The target is a PqqD family protein from Streptomyces: MPDLHPASTVHATITERGGMLLDVRGRGRWYALTGSGALWWRHLAKGATADEAADAVAAHFGSDPERVRADMRNLARELQDRRLLHVYSRGRWHR

The starting antibody Fv, numbered sequentially along each chain, is: VH: QVQLVQSGAEVKKPGASVKVSCKASGYTSTIFLIHWVRQAPGQGLEWMGNIVFFFGVTNYAEKFKNRVTMTRDTSISTAYMELSRLRSDDTAVYYCARRDFEDDTIYWGQGTLVTVSS VL: DIVMTQSPLSLPVTPGEPASISCRSSQNFDDDDIDSDMEWYLQKPGQSPQLLIYKISNRASGVPDRFSGSGSGTDFTLKISRVEAEDVGVYYCFQFVDLRKTFGQGTKVEIK

A model of the two together, with the target as the first chain:
Amino acid sequence: MPDLHPASTVHATITERGGMLLDVRGRGRWYALTGSGALWWRHLAKGATADEAADAVAAHFGSDPERVRADMRNLARELQDRRLLHVYSRGRWHR
Amino acid sequence: QVQLVQSGAEVKKPGASVKVSCKASGYTSTIFLIHWVRQAPGQGLEWMGNIVFFFGVTNYAEKFKNRVTMTRDTSISTAYMELSRLRSDDTAVYYCARRDFEDDTIYWGQGTLVTVSS
Amino acid sequence: DIVMTQSPLSLPVTPGEPASISCRSSQNFDDDDIDSDMEWYLQKPGQSPQLLIYKISNRASGVPDRFSGSGSGTDFTLKISRVEAEDVGVYYCFQFVDLRKTFGQGTKVEIK
Repeated sequence: MPDLHPASTVHATITERGGMLLDVRGRGRWYALTGSGALWWRHLAKGATADEAADAVAAHFGSDPERVRADMRNLARELQDRRLLHVYSRGRWHR
Repeated sequence: QVQLVQSGAEVKKPGASVKVSCKASGYTSTIFLIHWVRQAPGQGLEWMGNIVFFFGVTNYAEKFKNRVTMTRDTSISTAYMELSRLRSDDTAVYYCARRDFEDDTIYWGQGTLVTVSS
Repeated sequence: DIVMTQSPLSLPVTPGEPASISCRSSQNFDDDDIDSDMEWYLQKPGQSPQLLIYKISNRASGVPDRFSGSGSGTDFTLKISRVEAEDVGVYYCFQFVDLRKTFGQGTKVEIK
């Protein structure tokens, strides 16, 4: 998995039951998160890899880790399409 | 329906500060942007910056970022714009404008005339 | 910085005449770019601005169909097919790209 980072313009409100991502760029945009998506985002924002965050979500809900990883990869693609999530290379500006 | 009511006209001396308020009313979501736009007499519209009302996060136009502070008080649904170190060329009507995220509509306040003169 | 250049800055018209206002951006606008957009506003005398056109070509609620917007890249146009007396005022284009928002200088439309 590439190194995924929340966009710096994104602000989140997160609960165990769900969440919301707000991006201030352009017209302003938002994305609603389920409880599993919200928890995944929280772990990712704290520095977990996408698969580490998915595994934490699977453990929390008692779900199949491979299914949760697949679901979170789908979520990651949607968030990247909306520019709420970025892929960083290892050589990018050194932090 | 959303309405934005701004504070009344102000007269200030050079070097002073002014704080304009913008109170939102009507049923709407609590998650929106408030933009501040000014218009000097006989001149065009000039975007000054915005604030995400819920989070208080601000984005300022480069021209104003060293003199402007945008804040809000969520308990009274009110946004504020404070401009410091006023000069005579800061004489303008100051507008607030509200846009909900991903909304195709925008709501404007009535404007607040700020006059800076000695 | 984005610079929006409107032309003309003053547009005297006779009622019933068509009118056309152009806006050019210093930054190339790509309709695939979800972080940017183009709008048109009218400010009637003594009033706050009002939205006419959003997303280049969509009329805002209550805006008559005599108003139309078009354009791509750096060049955008607002057209009024038949000007009415109530259309007088100053027209502004407005572009936003990422965190940056910029108005054009305005085009004053008035009855000659």

All structures and binding effects described here are computed predictions, not measurements.

The first variant combines heavy F55E, heavy F101S and light D32N. Heavy F55 rests against target H11, A12 and L22, heavy F101 covers target L22, V24, G28 and R29, and light D32 has no lasting contact. Following these edits, the complex is predicted to be much less stable. No reliable pose emerges. Losing both aromatic rings may be responsible, and the starting sequence remains the working design.

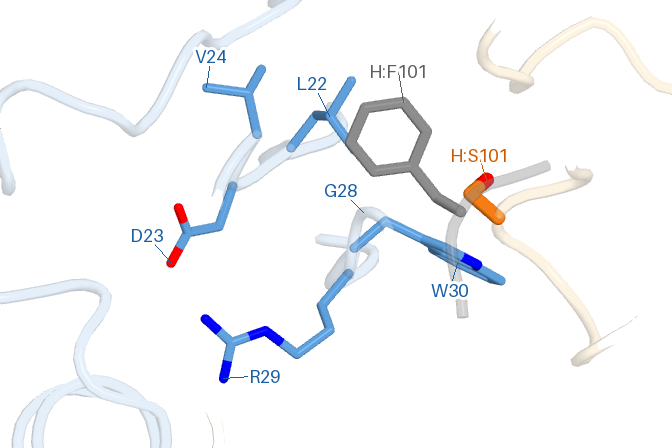
Heavy F101S, with the old side chain gray, the new one orange, and target residues including L22, V24, G28 and R29 blue. The close-ups each come from a single predicted structure, whose polar contacts are dashed; a bond that most other predictions lack is treated as absent in the text.

Heavy R99V removes a positive charge lying close to target R27. The change greatly decreases predicted affinity and is dropped. The variant cannot be placed with confidence, so contacts do not explain why relieving an apparent repulsion costs so much.

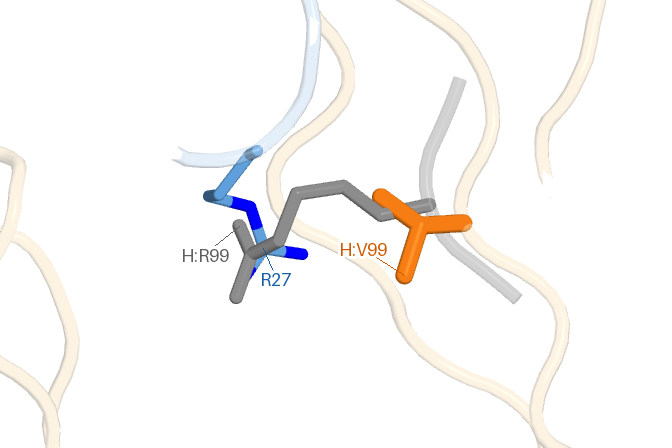
Heavy R99V beside target R27.

Light F96Y adds a hydroxyl to a ring lying against target G26 and R27, while light K101I replaces a lysine grazing target V24 and G26. Compared with the working design, the pair is predicted to reduce affinity. The pose is uncertain, and neither edit can be singled out.

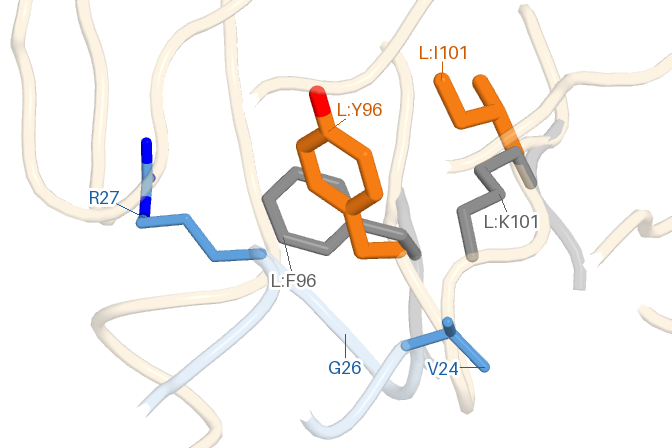
Light F96Y and K101I, overlaid on the earlier pose, with target V24, G26 and R27.

Heavy N59K replaces a residue that only brushes target V24. Judged against the working design, this variant's predicted hold is looser. No clear binding arrangement appears, though extra positive charge may suit this arginine-rich site poorly.

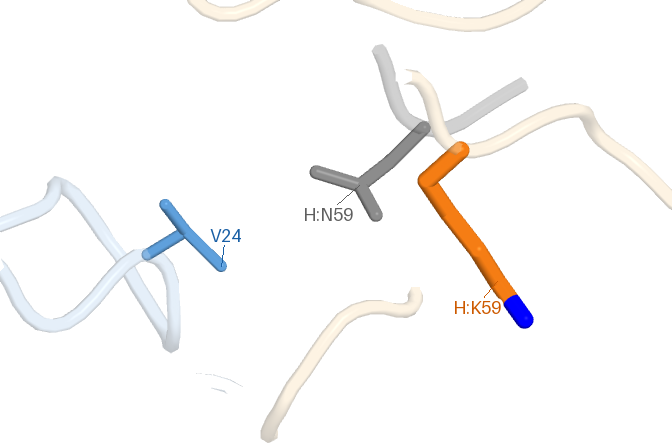
Heavy N59K near target V24.

Heavy F55Q puts an amide in place of the ring on target H11, A12 and L22, and light D32Q changes a residue with no regular partner. After these edits, the binder is predicted to hold on more tightly, and this becomes the working design. Heavy Q55 only skims target T13, M20 and L22. Heavy I31 gains target W30 and light K101 hydrogen-bonds to the target V24 backbone, while heavy E102 loses contacts along target G28 to W30. The gain may reflect this rearrangement, but cannot be assigned to either edit.

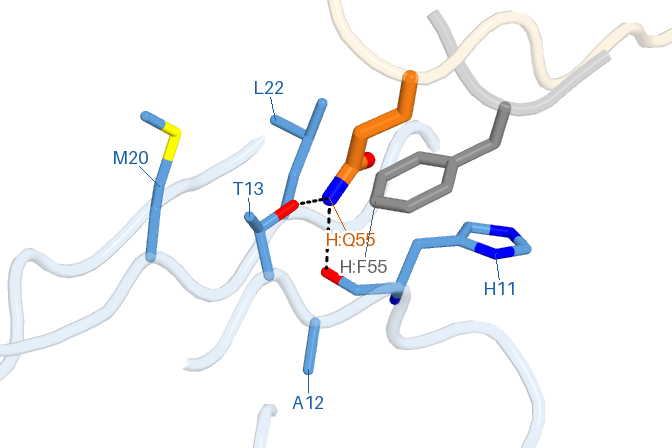
Heavy F55Q with target H11, A12, T13, M20 and L22.

Light D98E lengthens an acid at the fringe of target R25. With it applied, predicted binding is roughly maintained. The glutamate's contact is just as marginal, which probably explains the result, and the edit is not kept.

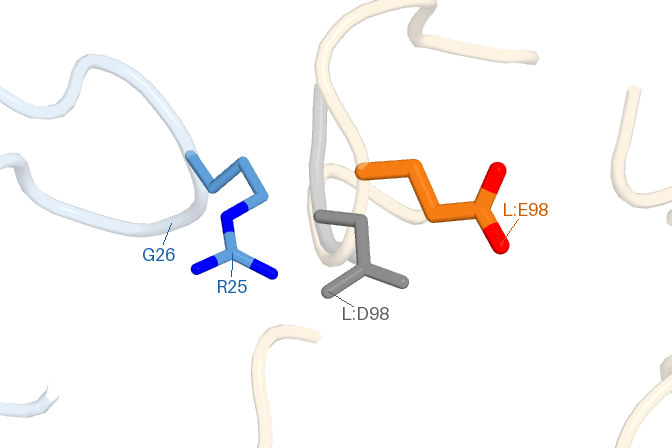
Light D98E near target R25 and G26.

Heavy I31L, heavy V52I and light D98Y come together. Heavy I31 touches target M20 and W30, heavy V52 meets target L22, and light D98 grazes target R25. The modelled complex is less stable. Heavy L31 adds target L22, heavy I52 adds target V24, and light Y98 stays peripheral, while light L99 loses target R25. These contacts do not readily explain the decline.

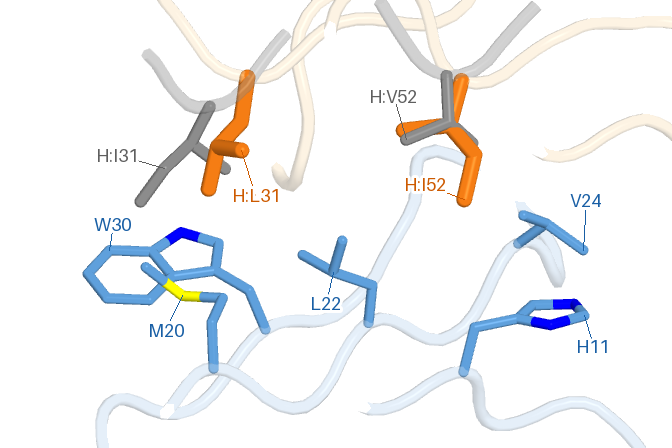
Heavy I31L and V52I with target M20, L22, V24 and W30.

Light F96L substitutes a smaller, aliphatic side chain for the ring against target G26 and R27. The change increases predicted affinity and joins the working design. Light L96 still touches target G26 and now forms a backbone-to-backbone hydrogen bond with it. Leucine plausibly lets the main chains approach in a way that an aromatic ring hinders.

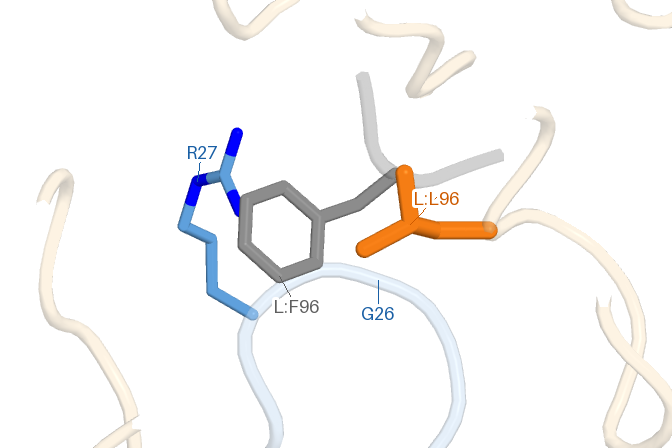
Light F96L against target G26 and R27.

Heavy R99V returns in this new background, where the arginine still sits near target R27. It is predicted to leave affinity about the same and is not kept. The valine scarcely reaches target R27. Heavy E102 gains hydrogen bonds to the target G28 and W30 backbone, but heavy F101 loses target L22, so the effects may cancel. The contrast with its earlier result suggests that the surrounding sequence matters.

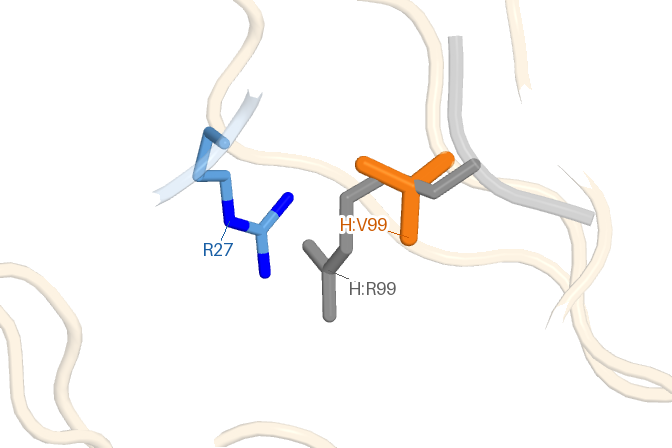
Heavy R99V with target R27.

Heavy Q55L and R99V together replace the glutamine on target L22 and the arginine near target R27. This variant's predicted hold is looser than the working design's. Heavy L55 lies against target L22, heavy V99 meets target R27, and light D33 loses a salt bridge to target R25. Since heavy R99V alone is about neutral, the leucine seems unfavorable in this setting.

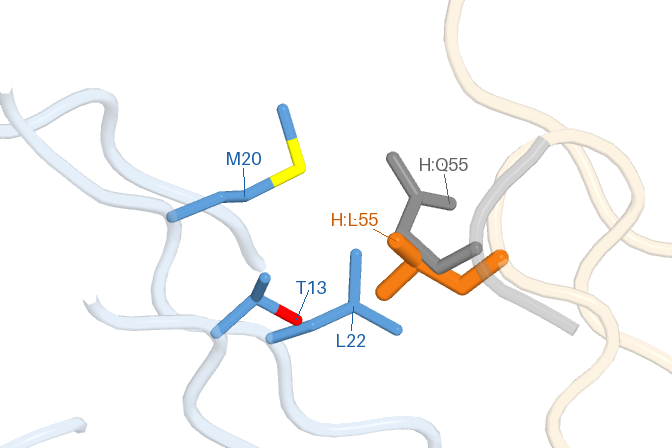
Heavy Q55L with target T13, M20 and L22.

The next variant joins heavy V52L to heavy Q55L and R99V. Heavy V52 only brushes target L22 and V24, heavy Q55 rests on target L22, and heavy R99 neighbors target R27. The binder is predicted to hold on more tightly, and all three edits enter the working design. The pose shifts: heavy L52 sits against target L22 and V24, heavy L55 against target L22, heavy V99 against target R27, and heavy F54 reaches target T13. Only heavy V52L separates this variant from the previous one, so its longer reach probably makes the combination fit.

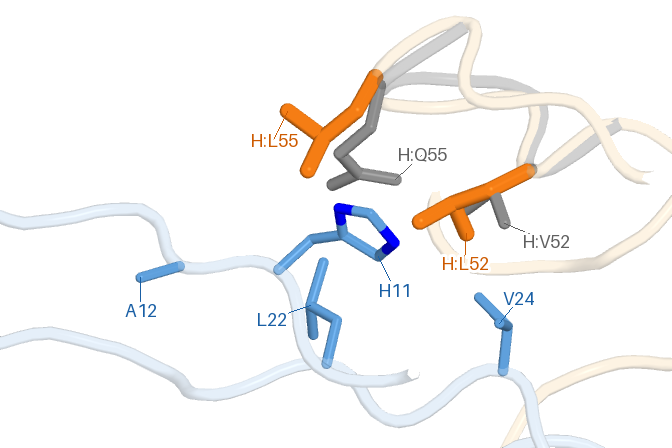
Heavy Q55L and V52L, with the old binder overlaid on the new pose, near target H11, A12, L22 and V24.

Heavy V99L enlarges a side chain touching target R27, and heavy T105A trims a residue whose backbone hydrogen-bonds to that arginine. With both applied, binding is expected to be reduced. Both contacts persist, although light L99 loses target R25. The contacts at the edited positions offer no explanation.

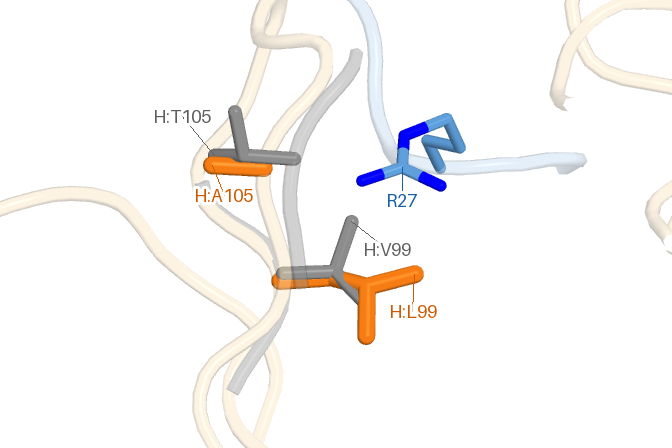
Heavy V99L and T105A around target R27.

Heavy F54V, V99I and I106V alter, respectively, a ring on target T13, a valine on target R27 and an isoleucine grazing that arginine. Together they are predicted to roughly preserve affinity, and the working design stands. Heavy V54 only skims target L22, while the contacts with target R27 change little. Heavy L55 picks up target T13, perhaps compensating for the lost ring.

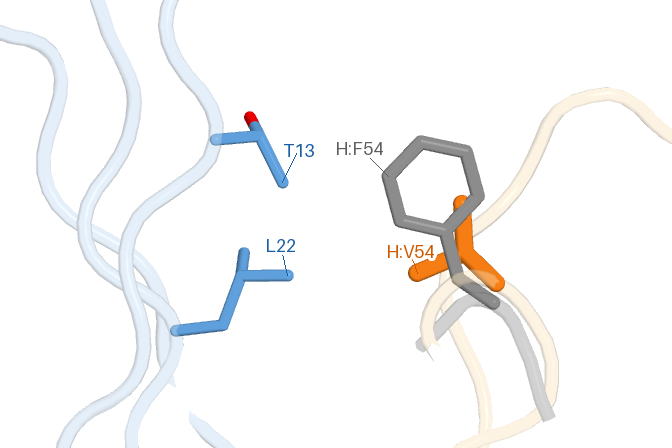
Heavy F54V with target T13 and L22.

Heavy F101I and E102P are combined with light D37Y. Heavy F101 spans target L22, D23 and G28 to W30, heavy E102 lies along target R29 and W30 and hydrogen-bonds to the target G28 and W30 backbone, and light D37 has no consistent partner. The modelled complex is much less stable. Heavy I101 keeps only target G28 and R29, heavy P102 only touches target W30, and light Y37 remains unengaged. Proline has no backbone NH to donate, which may compound the loss of the ring.

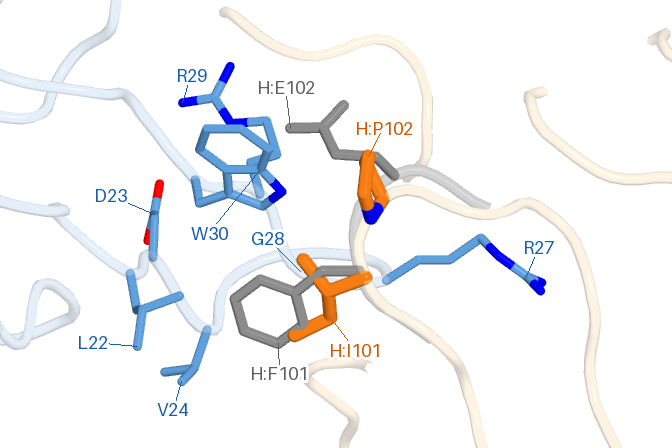
Heavy F101I and E102P with target L22 to V24 and R27 to W30.

Heavy F101I alone replaces that same ring across target L22, D23 and G28 to W30. The change greatly decreases predicted affinity. Isoleucine retains target G28 to W30 but misses target L22 and D23, and heavy E102 loses its backbone bond to target G28. A broad, flat ring seems necessary to bridge the two stretches.

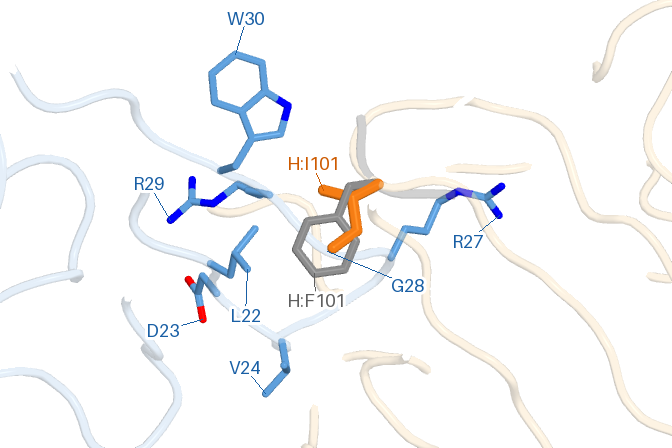
Heavy F101I with target L22, D23, G28, R29 and W30.

Heavy F101G removes that bridging side chain entirely, and heavy D103E lengthens a residue whose backbone hydrogen-bonds to target R27. Against the working design, the predicted hold is far looser. No dependable pose is found. The missing ring is the likely cause, given heavy F101I, although this pair does not isolate it.

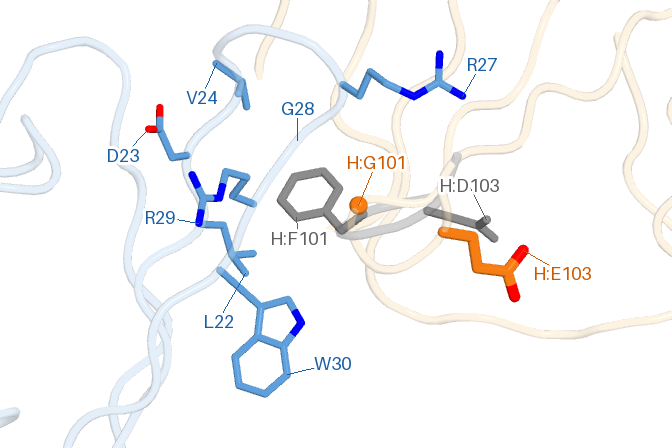
Heavy F101G and D103E, overlaid on the earlier pose, with target L22 to V24 and R27 to W30.

The best design carries heavy V52L, F55L and R99V with light D32Q and F96L. It is predicted to bind far better than the start, with moderate confidence in its interface. Its sequence is: VH: QVQLVQSGAEVKKPGASVKVSCKASGYTSTIFLIHWVRQAPGQGLEWMGNILFFLGVTNYAEKFKNRVTMTRDTSISTAYMELSRLRSDDTAVYYCARVDFEDDTIYWGQGTLVTVSS VL: DIVMTQSPLSLPVTPGEPASISCRSSQNFDDQDIDSDMEWYLQKPGQSPQLLIYKISNRASGVPDRFSGSGSGTDFTLKISRVEAEDVGVYYCFQLVDLRKTFGQGTKVEIK

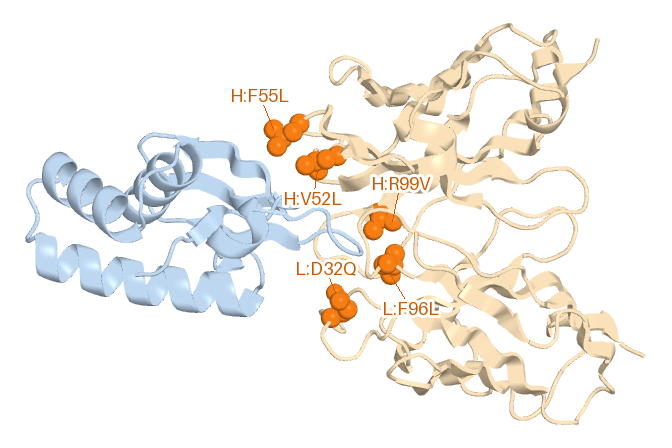
The final complex, with the target pale blue, the binder pale orange and side chains that differ from the start as orange spheres.

For this target, the predictions favor phenylalanine at heavy 101, bridging target L22 and D23 to G28 through W30, with heavy E102 hydrogen-bonding to the target backbone alongside. They favor leucine at heavy 52 on the hydrophobic patch of target L22 and V24, at least with heavy L55 and V99, and leucine at light 96, where the backbone meets target G26. The best model also answers the target's arginines with acids, light E39 at target R27 and light D33 and D35 at target R29, though no variant tests these.

The predictions argue most clearly against shrinking heavy F101, and also against lysine at heavy 59. Proline at heavy 102 and tyrosine at light 96 are suspect, but appear only alongside other edits. Heavy 55 and 99 depend on their surroundings, so hydrophobic side chains there are favored only in combination with leucine at heavy 52.